A tryptophan on a short helix marks one end of the binding site on this target, a lysine methyltransferase from Chitinophagaceae. From there, a hydrophobic strip runs to a glycine-rich loop flanked by charged residues. The starting design, a 74-residue minibinder, lays two helices along this surface. Every structure here is a model, and every verdict on binding is computed rather than measured.

Target: MTKPLYIKQCKGKGRGVFCKQVIIKEELIESAPLIIIPAAQKAWVMESKLTDYFFNYCETEDALALALGFGSLYNHAEHSNADYRIDYDNRQIDFFALEDIPTGREICINYGGAYGKDYRNWFEDRNIPYQK

Starting design: SPRNSMSFEEQREFAEKAKAVLENIGSKLSKEILEELRDEISYFLEQVGDPENDPELYALLEEVYEMIQELLSQ

Predicted starting complex, target first:
Amino acid sequence: MTKPLYIKQCKGKGRGVFCKQVIIKEELIESAPLIIIPAAQKAWVMESKLTDYFFNYCETEDALALALGFGSLYNHAEHSNADYRIDYDNRQIDFFALEDIPTGREICINYGGAYGKDYRNWFEDRNIPYQK
Amino acid sequence: SPRNSMSFEEQREFAEKAKAVLENIGSKLSKEILEELRDEISYFLEQVGDPENDPELYALLEEVYEMIQELLSQ
Repeated sequence: MTKPLYIKQCKGKGRGVFCKQVIIKEELIESAPLIIIPAAQKAWVMESKLTDYFFNYCETEDALALALGFGSLYNHAEHSNADYRIDYDNRQIDFFALEDIPTGREICINYGGAYGKDYRNWFEDRNIPYQK
Repeated sequence: SPRNSMSFEEQREFAEKAKAVLENIGSKLSKEILEELRDEISYFLEQVGDPENDPELYALLEEVYEMIQELLSQ
């Protein structure tokens, strides 16, 4: 289930997530359980500097999710080599490869799809630089 | 289960995130959320077992555990 993932300091953009072995297209990278912040408590997160720690979790209400494991540490790229899907039935988030990812290649996600359809607004609202 | 396969590195990254969350908004979190966080940290402590397996991780997990317990006592 769990790939041999690790953290590496990336020049000019902080830490990134990598794997010690090749990941094949469509393989599961990580499944992480979620702790849910209900809609009633969301505002405190949104008013903090912690918003990029959380995923939108919109099963029945506009909530947030804190993922265990590497979760939010994957860096954003417009042309990403990985993606995620929320499994509402099991309260977990699954990260999977969009293409073969060679050993030592950074695993990147396009958070625009996960944050609705407008990822530029998400990053611009937070003043977070991203790879186009 | 994903919890059963979490490495010490994964535990460390979550514990650092949990610490930051607690420091910034912990007093505003519901009891239910604090208890869920505590339960996850407690499980990680059990997985490390002997503190000598990873002393820095164990200390971090204990610190986060105590932060949660203090918040719950309010």

Each trial changes the working design, the best binder so far. Trial 1 is K17T/S30L/I33M. Binder K17 lies against target Y53 and hydrogen-bonds to the backbone of A67 and G69, while S30 bonds to target Q41 and I33 touches target I37. The variant ranks far worse and cannot be placed reliably. Lost hydrogen bonds may contribute, but the changes cannot be judged separately.

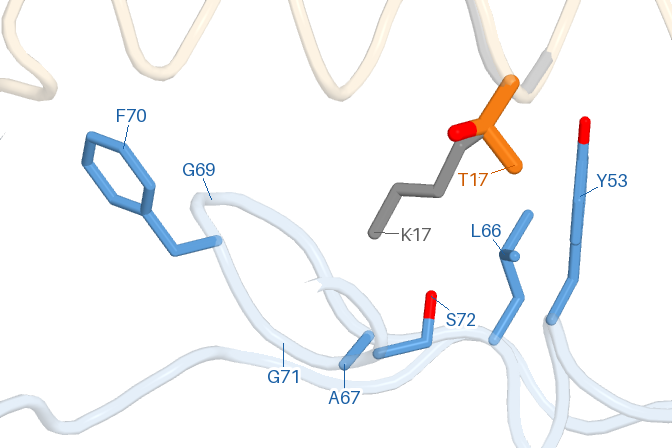
K17T is overlaid on the earlier pose, with the old side chain gray, the new one orange, and target residues including Y53, A67 and G69 blue. Each close-up shows one of several predicted models, with close polar atoms joined by dashes; a bond that most other predictions lack is treated as absent in the text.

Trial 2, I33V, trims a methyl group from the second-helix residue that touches target I37. Predicted affinity increases greatly, and this becomes the working design. Valine still meets I37, while binder M6 gains contact with target G69 and K17 loses its bond there. The smaller side chain may let the helices settle more comfortably, though the contacts hardly explain so large a gain.

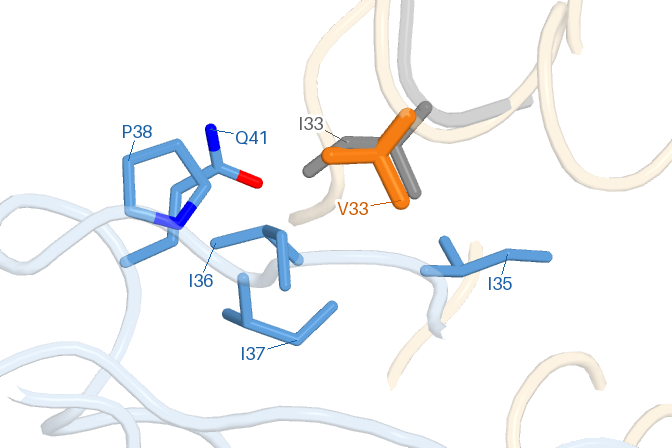
I33V is shown beside target I35, I37 and Q41.

In trial 3, K17L replaces the first-helix lysine that rests on target Y53 and bonds to the A67 backbone. The ranking is essentially unchanged, so lysine stays. Leucine touches target Y53 and L66, suggesting that extra nonpolar contact can offset the lost hydrogen bond.

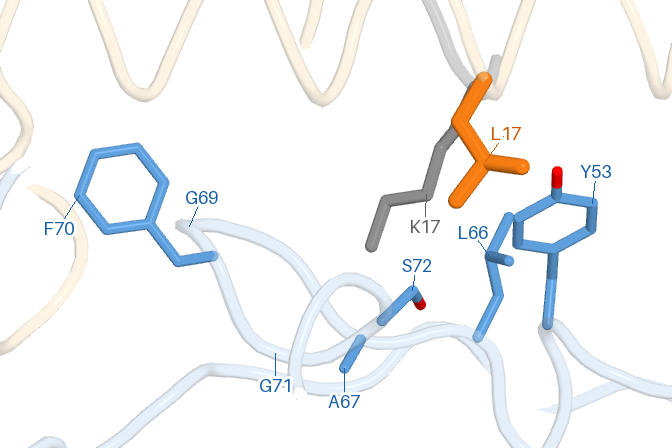
K17L is shown with target Y53, L66 and A67.

Trial 4, F14W, enlarges a first-helix ring seated on target L66, A67 and L68. It ranks worse. Tryptophan reaches target I35 and bonds to the A67 backbone, but its bulk may fit less well. Added contacts need not mean a better design.

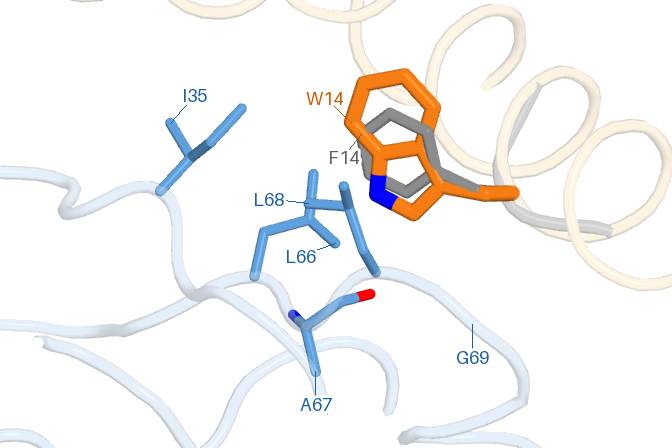
F14W appears among target I35, L66, A67 and L68.

Trial 5 makes E9K/E13K/I25Q along the first helix. E9 touches target F70, E13 touches target I7, F70 and L73 and forms a salt bridge with R15, and I25 meets target W44 and V45. Predicted affinity decreases sharply. The binder adopts another pose, with K9 at target E59 and D62, Q25 bonded to the target P129 backbone, and K13 without a lasting partner. Reversed charges and a lost hydrophobic contact probably undermine the original fit together.

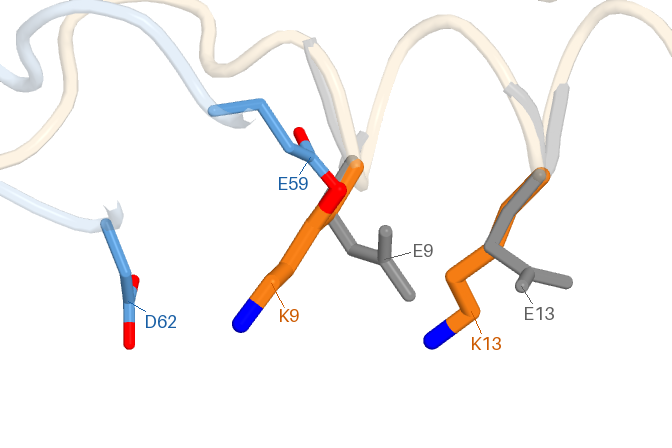
E9K/E13K is shown with target E59 and D62, the old binder overlaid on the new pose.

Trial 6 is E10Y, at a first-helix glutamate that lies on target G69 and F70, near the like charge of E30. The result ranks far worse. Tyrosine adds contact with target L68 and a bond to the G69 backbone, and binder E16 pairs with target R15. However, binder M6 loses target L68 and G69, and F14 loses target A67. The ring seems to relieve repulsion at the cost of displacing its neighbours.

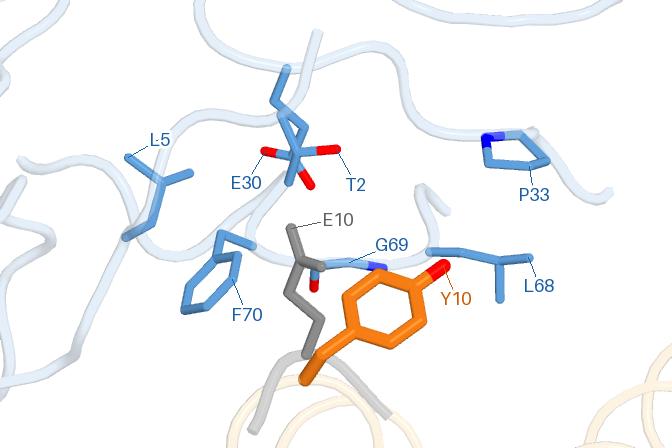
E10Y is shown near target E30, L68, G69 and F70.

Trial 7, K17Y/V33S/E40D, alters K17 at target Y53 and A67, V33 at target I37, and E40 at target I35 and L68. Predicted affinity decreases steeply, and no dependable pose emerges. Polar serine may suit I37 poorly, though either of the other changes could also be responsible.

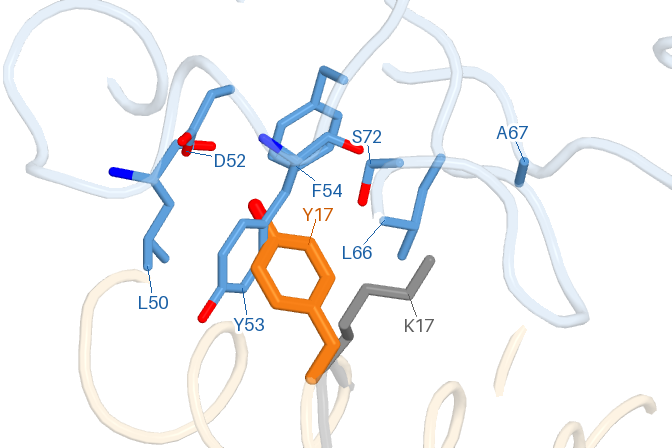
K17Y is overlaid on the earlier pose near target Y53, F54 and A67.

In trial 8, E9L puts leucine early in the first helix, where glutamate touches target F70. Predicted affinity holds about level, and E9 is kept. Leucine reaches target I7 as well as F70, but this peripheral contact apparently adds little.

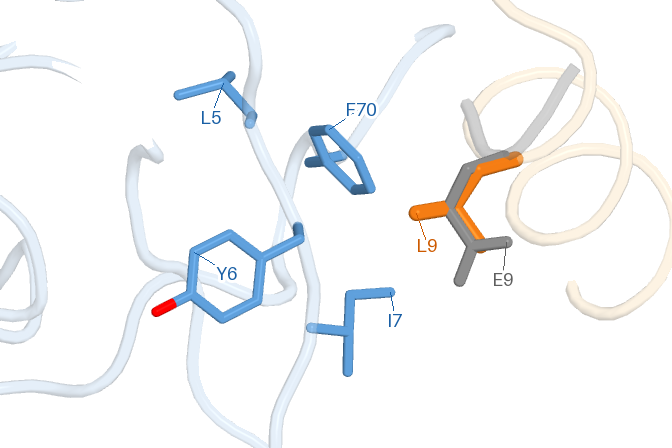
E9L is shown beside target I7 and F70.

Trial 9, R3K, exchanges positive residues in the binder's opening loop, where arginine only grazes target P33. It ranks about the same, and R3 stays. Lysine's contact is just as faint, so the choice probably matters little.

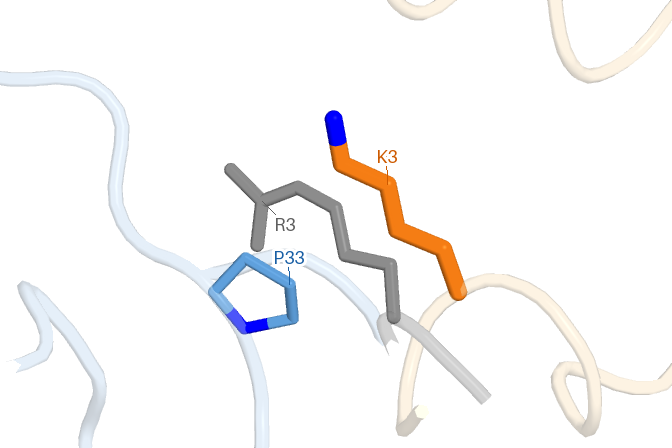
R3K appears next to target P33.

Trial 10 is L29S, in the loop between the helices, where leucine lightly brushes target I37 and Q41. This ranks far worse, leaving the binder's placement uncertain. Such faint contacts do not explain the drop, but leucine may brace the binder's own turn.

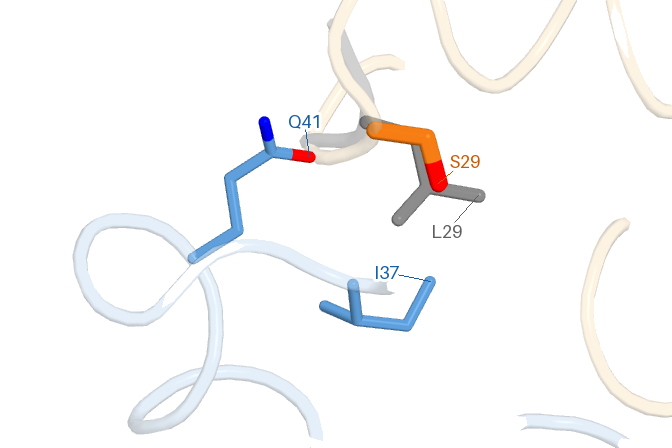
L29S is overlaid on the earlier pose beside target I37 and Q41.

Trial 11, L37S, changes a second-helix leucine resting on target I35. A large decrease in predicted affinity follows, with no trustworthy pose. Serine is probably too small and polar to cover I35 or support the packing between the binder's helices.

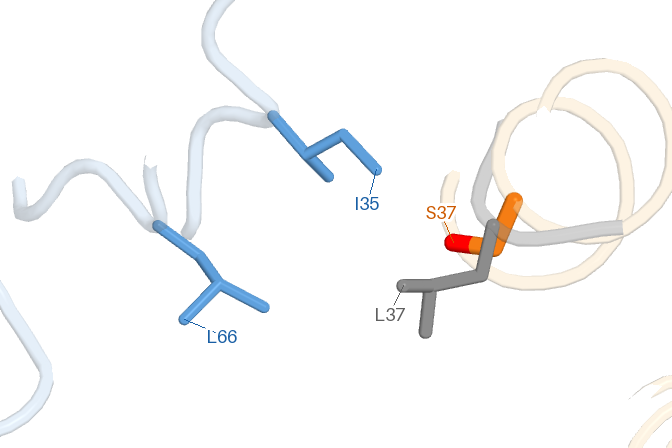
L37S is overlaid on the earlier pose with target I35 and L66.

Trial 12 combines E13D/K28V/F44M. E13 holds the salt bridge to target R15, K28 leans on target W44, and F44 meets target L68. The combination ranks far worse and finds no convincing position. The shorter aspartate might struggle to reach R15, but this trial does not isolate it.

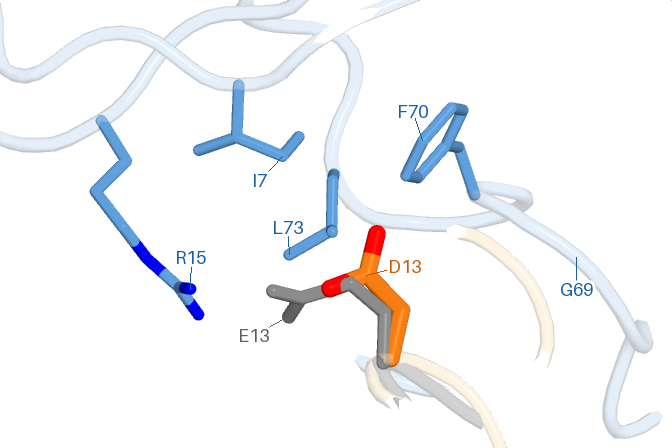
E13D is overlaid on the earlier pose near target I7, R15 and F70.

Trial 13, K17Q, returns to the lysine at target Y53 and the A67 backbone. Predicted affinity decreases greatly, although glutamine keeps Y53 and bonds to target S72. Since leucine is tolerated here, the site may favor a nonpolar stretch of side chain, which lysine's long stem supplies better than glutamine does.

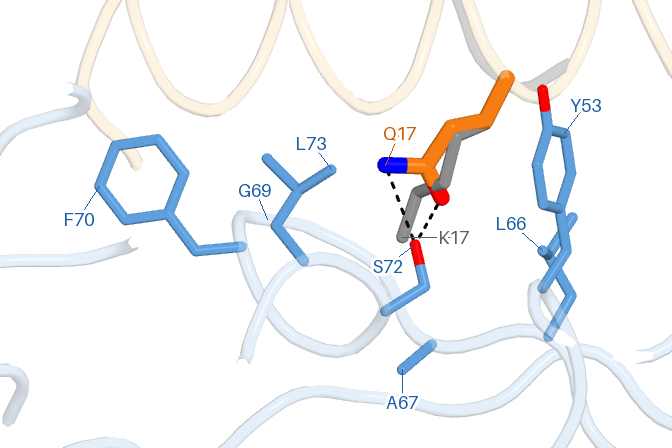
K17Q is shown with target Y53, A67 and S72.

In trial 14, V33A shortens the side chain facing target I37. The design ranks far worse, and its pose is unresolved. With isoleucine also well behind valine, the position seems to have a narrow size optimum, and alanine probably leaves a gap.

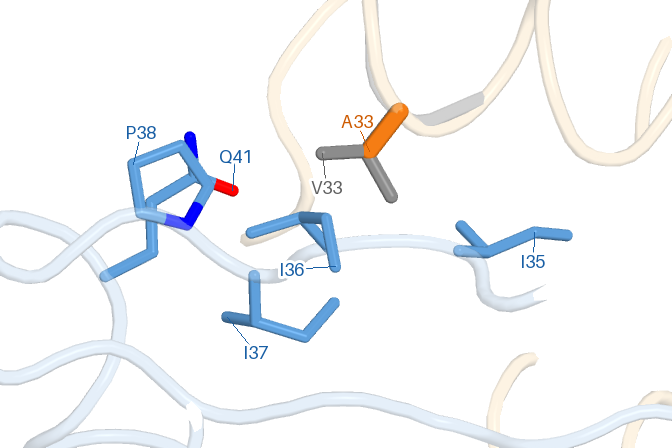
V33A is overlaid on the earlier pose beside target I35, I37 and Q41.

Trial 15, E36H, replaces a second-helix glutamate that touches target I35 and forms a salt bridge with R91. Predicted affinity decreases sharply. Histidine keeps I35 but loses the bridge, and binder E13 slips off target F70. The missing charge pair is the likeliest cause.

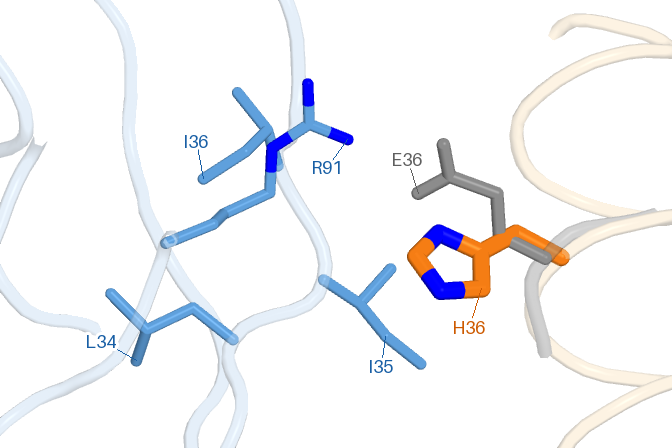
E36H is shown near target I35 and R91.

Trial 16 is K28Y, at the end of the first helix, where lysine lies against target W44. It ranks worse. Tyrosine also touches W44, so the contacts give no clear reason, though a flexible, positive side chain may suit the tryptophan ring better.

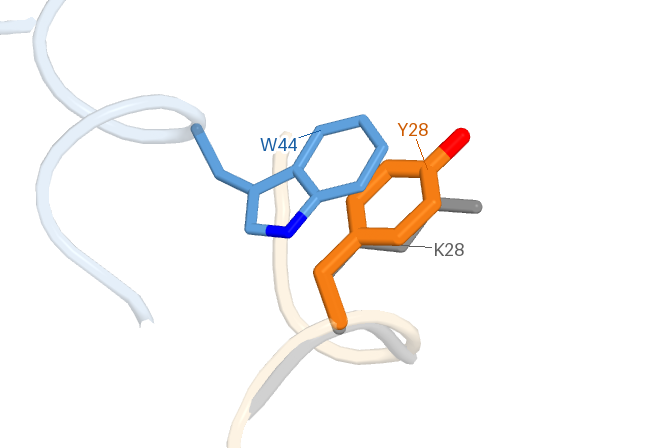
K28Y appears beside target W44.

Trial 17, E40M, changes a second-helix glutamate spanning target I35 and L68. Predicted affinity decreases. Methionine retains only L68, and binder F14 trades target A67 for I35. That rearrangement may outweigh any benefit from a more hydrophobic side chain.

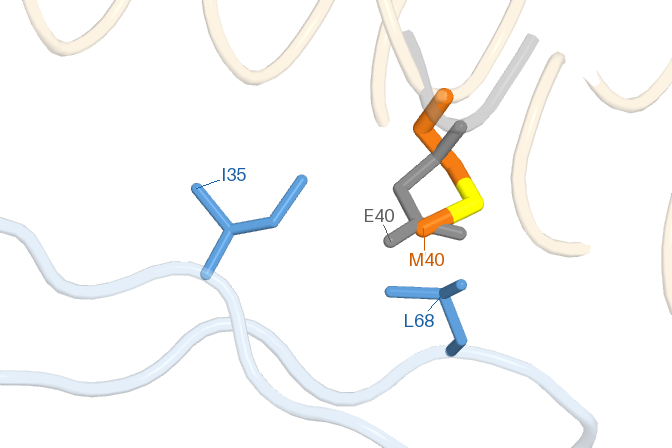
E40M is shown with target I35 and L68.

Trial 18 makes M6H/L29F/L37V. M6, in the opening loop, covers target L68 and G69, while L29 skims target I37 and Q41 and L37 sits on target I35. The variant ranks far worse, with no reliable placement. Weaker hydrophobic packing at binder position 6 or 37 is plausible, but unproven.

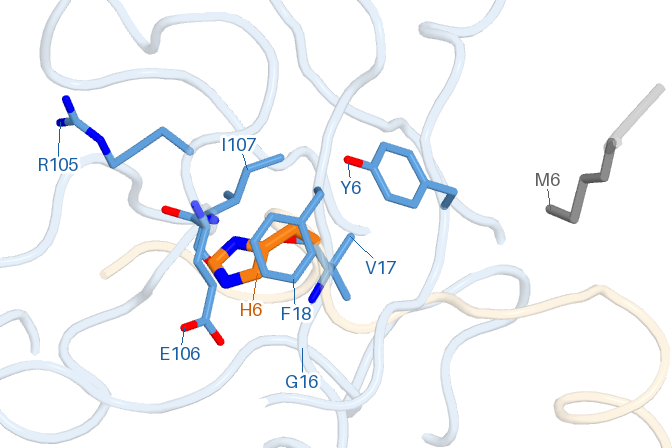
M6H is overlaid on the earlier pose, with target Y6, F18 and R105 among the residues drawn.

Trial 19 is E10Q/N24Q/L29F. E10 lies on target G69 and F70 near the negative E30, N24 touches target L50 from the first helix, and L29 just reaches target I37 and Q41. Predicted affinity increases, and all three changes enter the working design. Q10 keeps its packing and hydrogen-bonds to target E30, Q24 keeps L50 and bonds to the target K49 backbone, and F29 settles on target I37 and V45. Binder K17 moves its backbone bond from target A67 to F70, and V21 gains target Y53. Relieved repulsion, longer reach and fuller packing may each help, but none can be credited alone. L29F also appears in trial 18, so a poor combination need not rule out each of its parts.

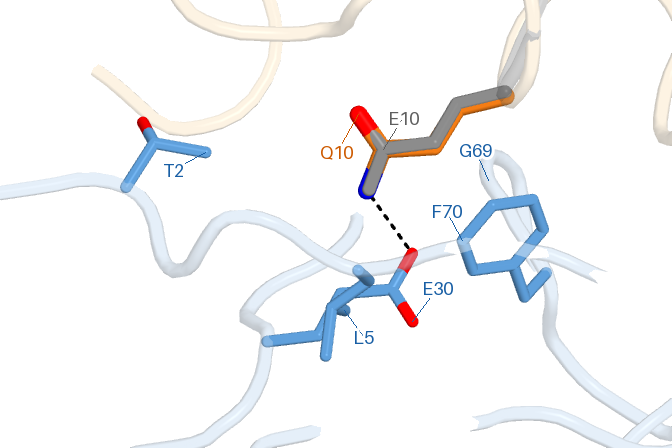
E10Q is shown near target E30, G69 and F70.

The best design overall carries E10Q/N24Q/L29F/I33V. It ranks far better than the start, and its interface is modelled with confidence.

Final design: SPRNSMSFEQQREFAEKAKAVLEQIGSKFSKEVLEELRDEISYFLEQVGDPENDPELYALLEEVYEMIQELLSQ

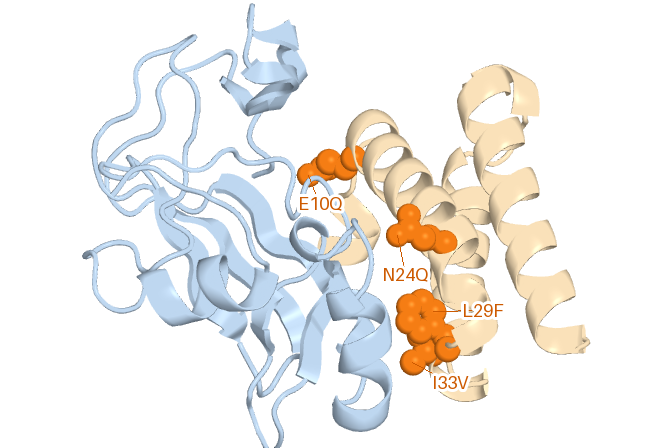
The final complex shows the target in pale blue and the binder in pale orange, with side chains that differ from the start as orange spheres.

The predictions favor a closely fitted hydrophobic face on the binder. That means phenylalanine rather than tryptophan at 14 against target L66 to L68, leucine at 37 on target I35, and valine at 33 on target I37, the only change shown to help by itself. Binder position 29 suits a large nonpolar residue, and 17 accepts lysine or leucine against target Y53. At target W44, the best design keeps I25 and K28, while M6, E40 and F44 surround target L68.

Around that face, the predictions favor matched polar partners: binder E36 for target R91 and, on evidence from combined changes only, E13 for target R15, Q10 for target E30 and Q24 for the target K49 backbone. On the binder, they disfavor serine at 29 or 37, alanine at 33, glutamine at 17, tyrosine at 10 or 28, methionine at 40, and giving up the acidic residues that face the target's arginines.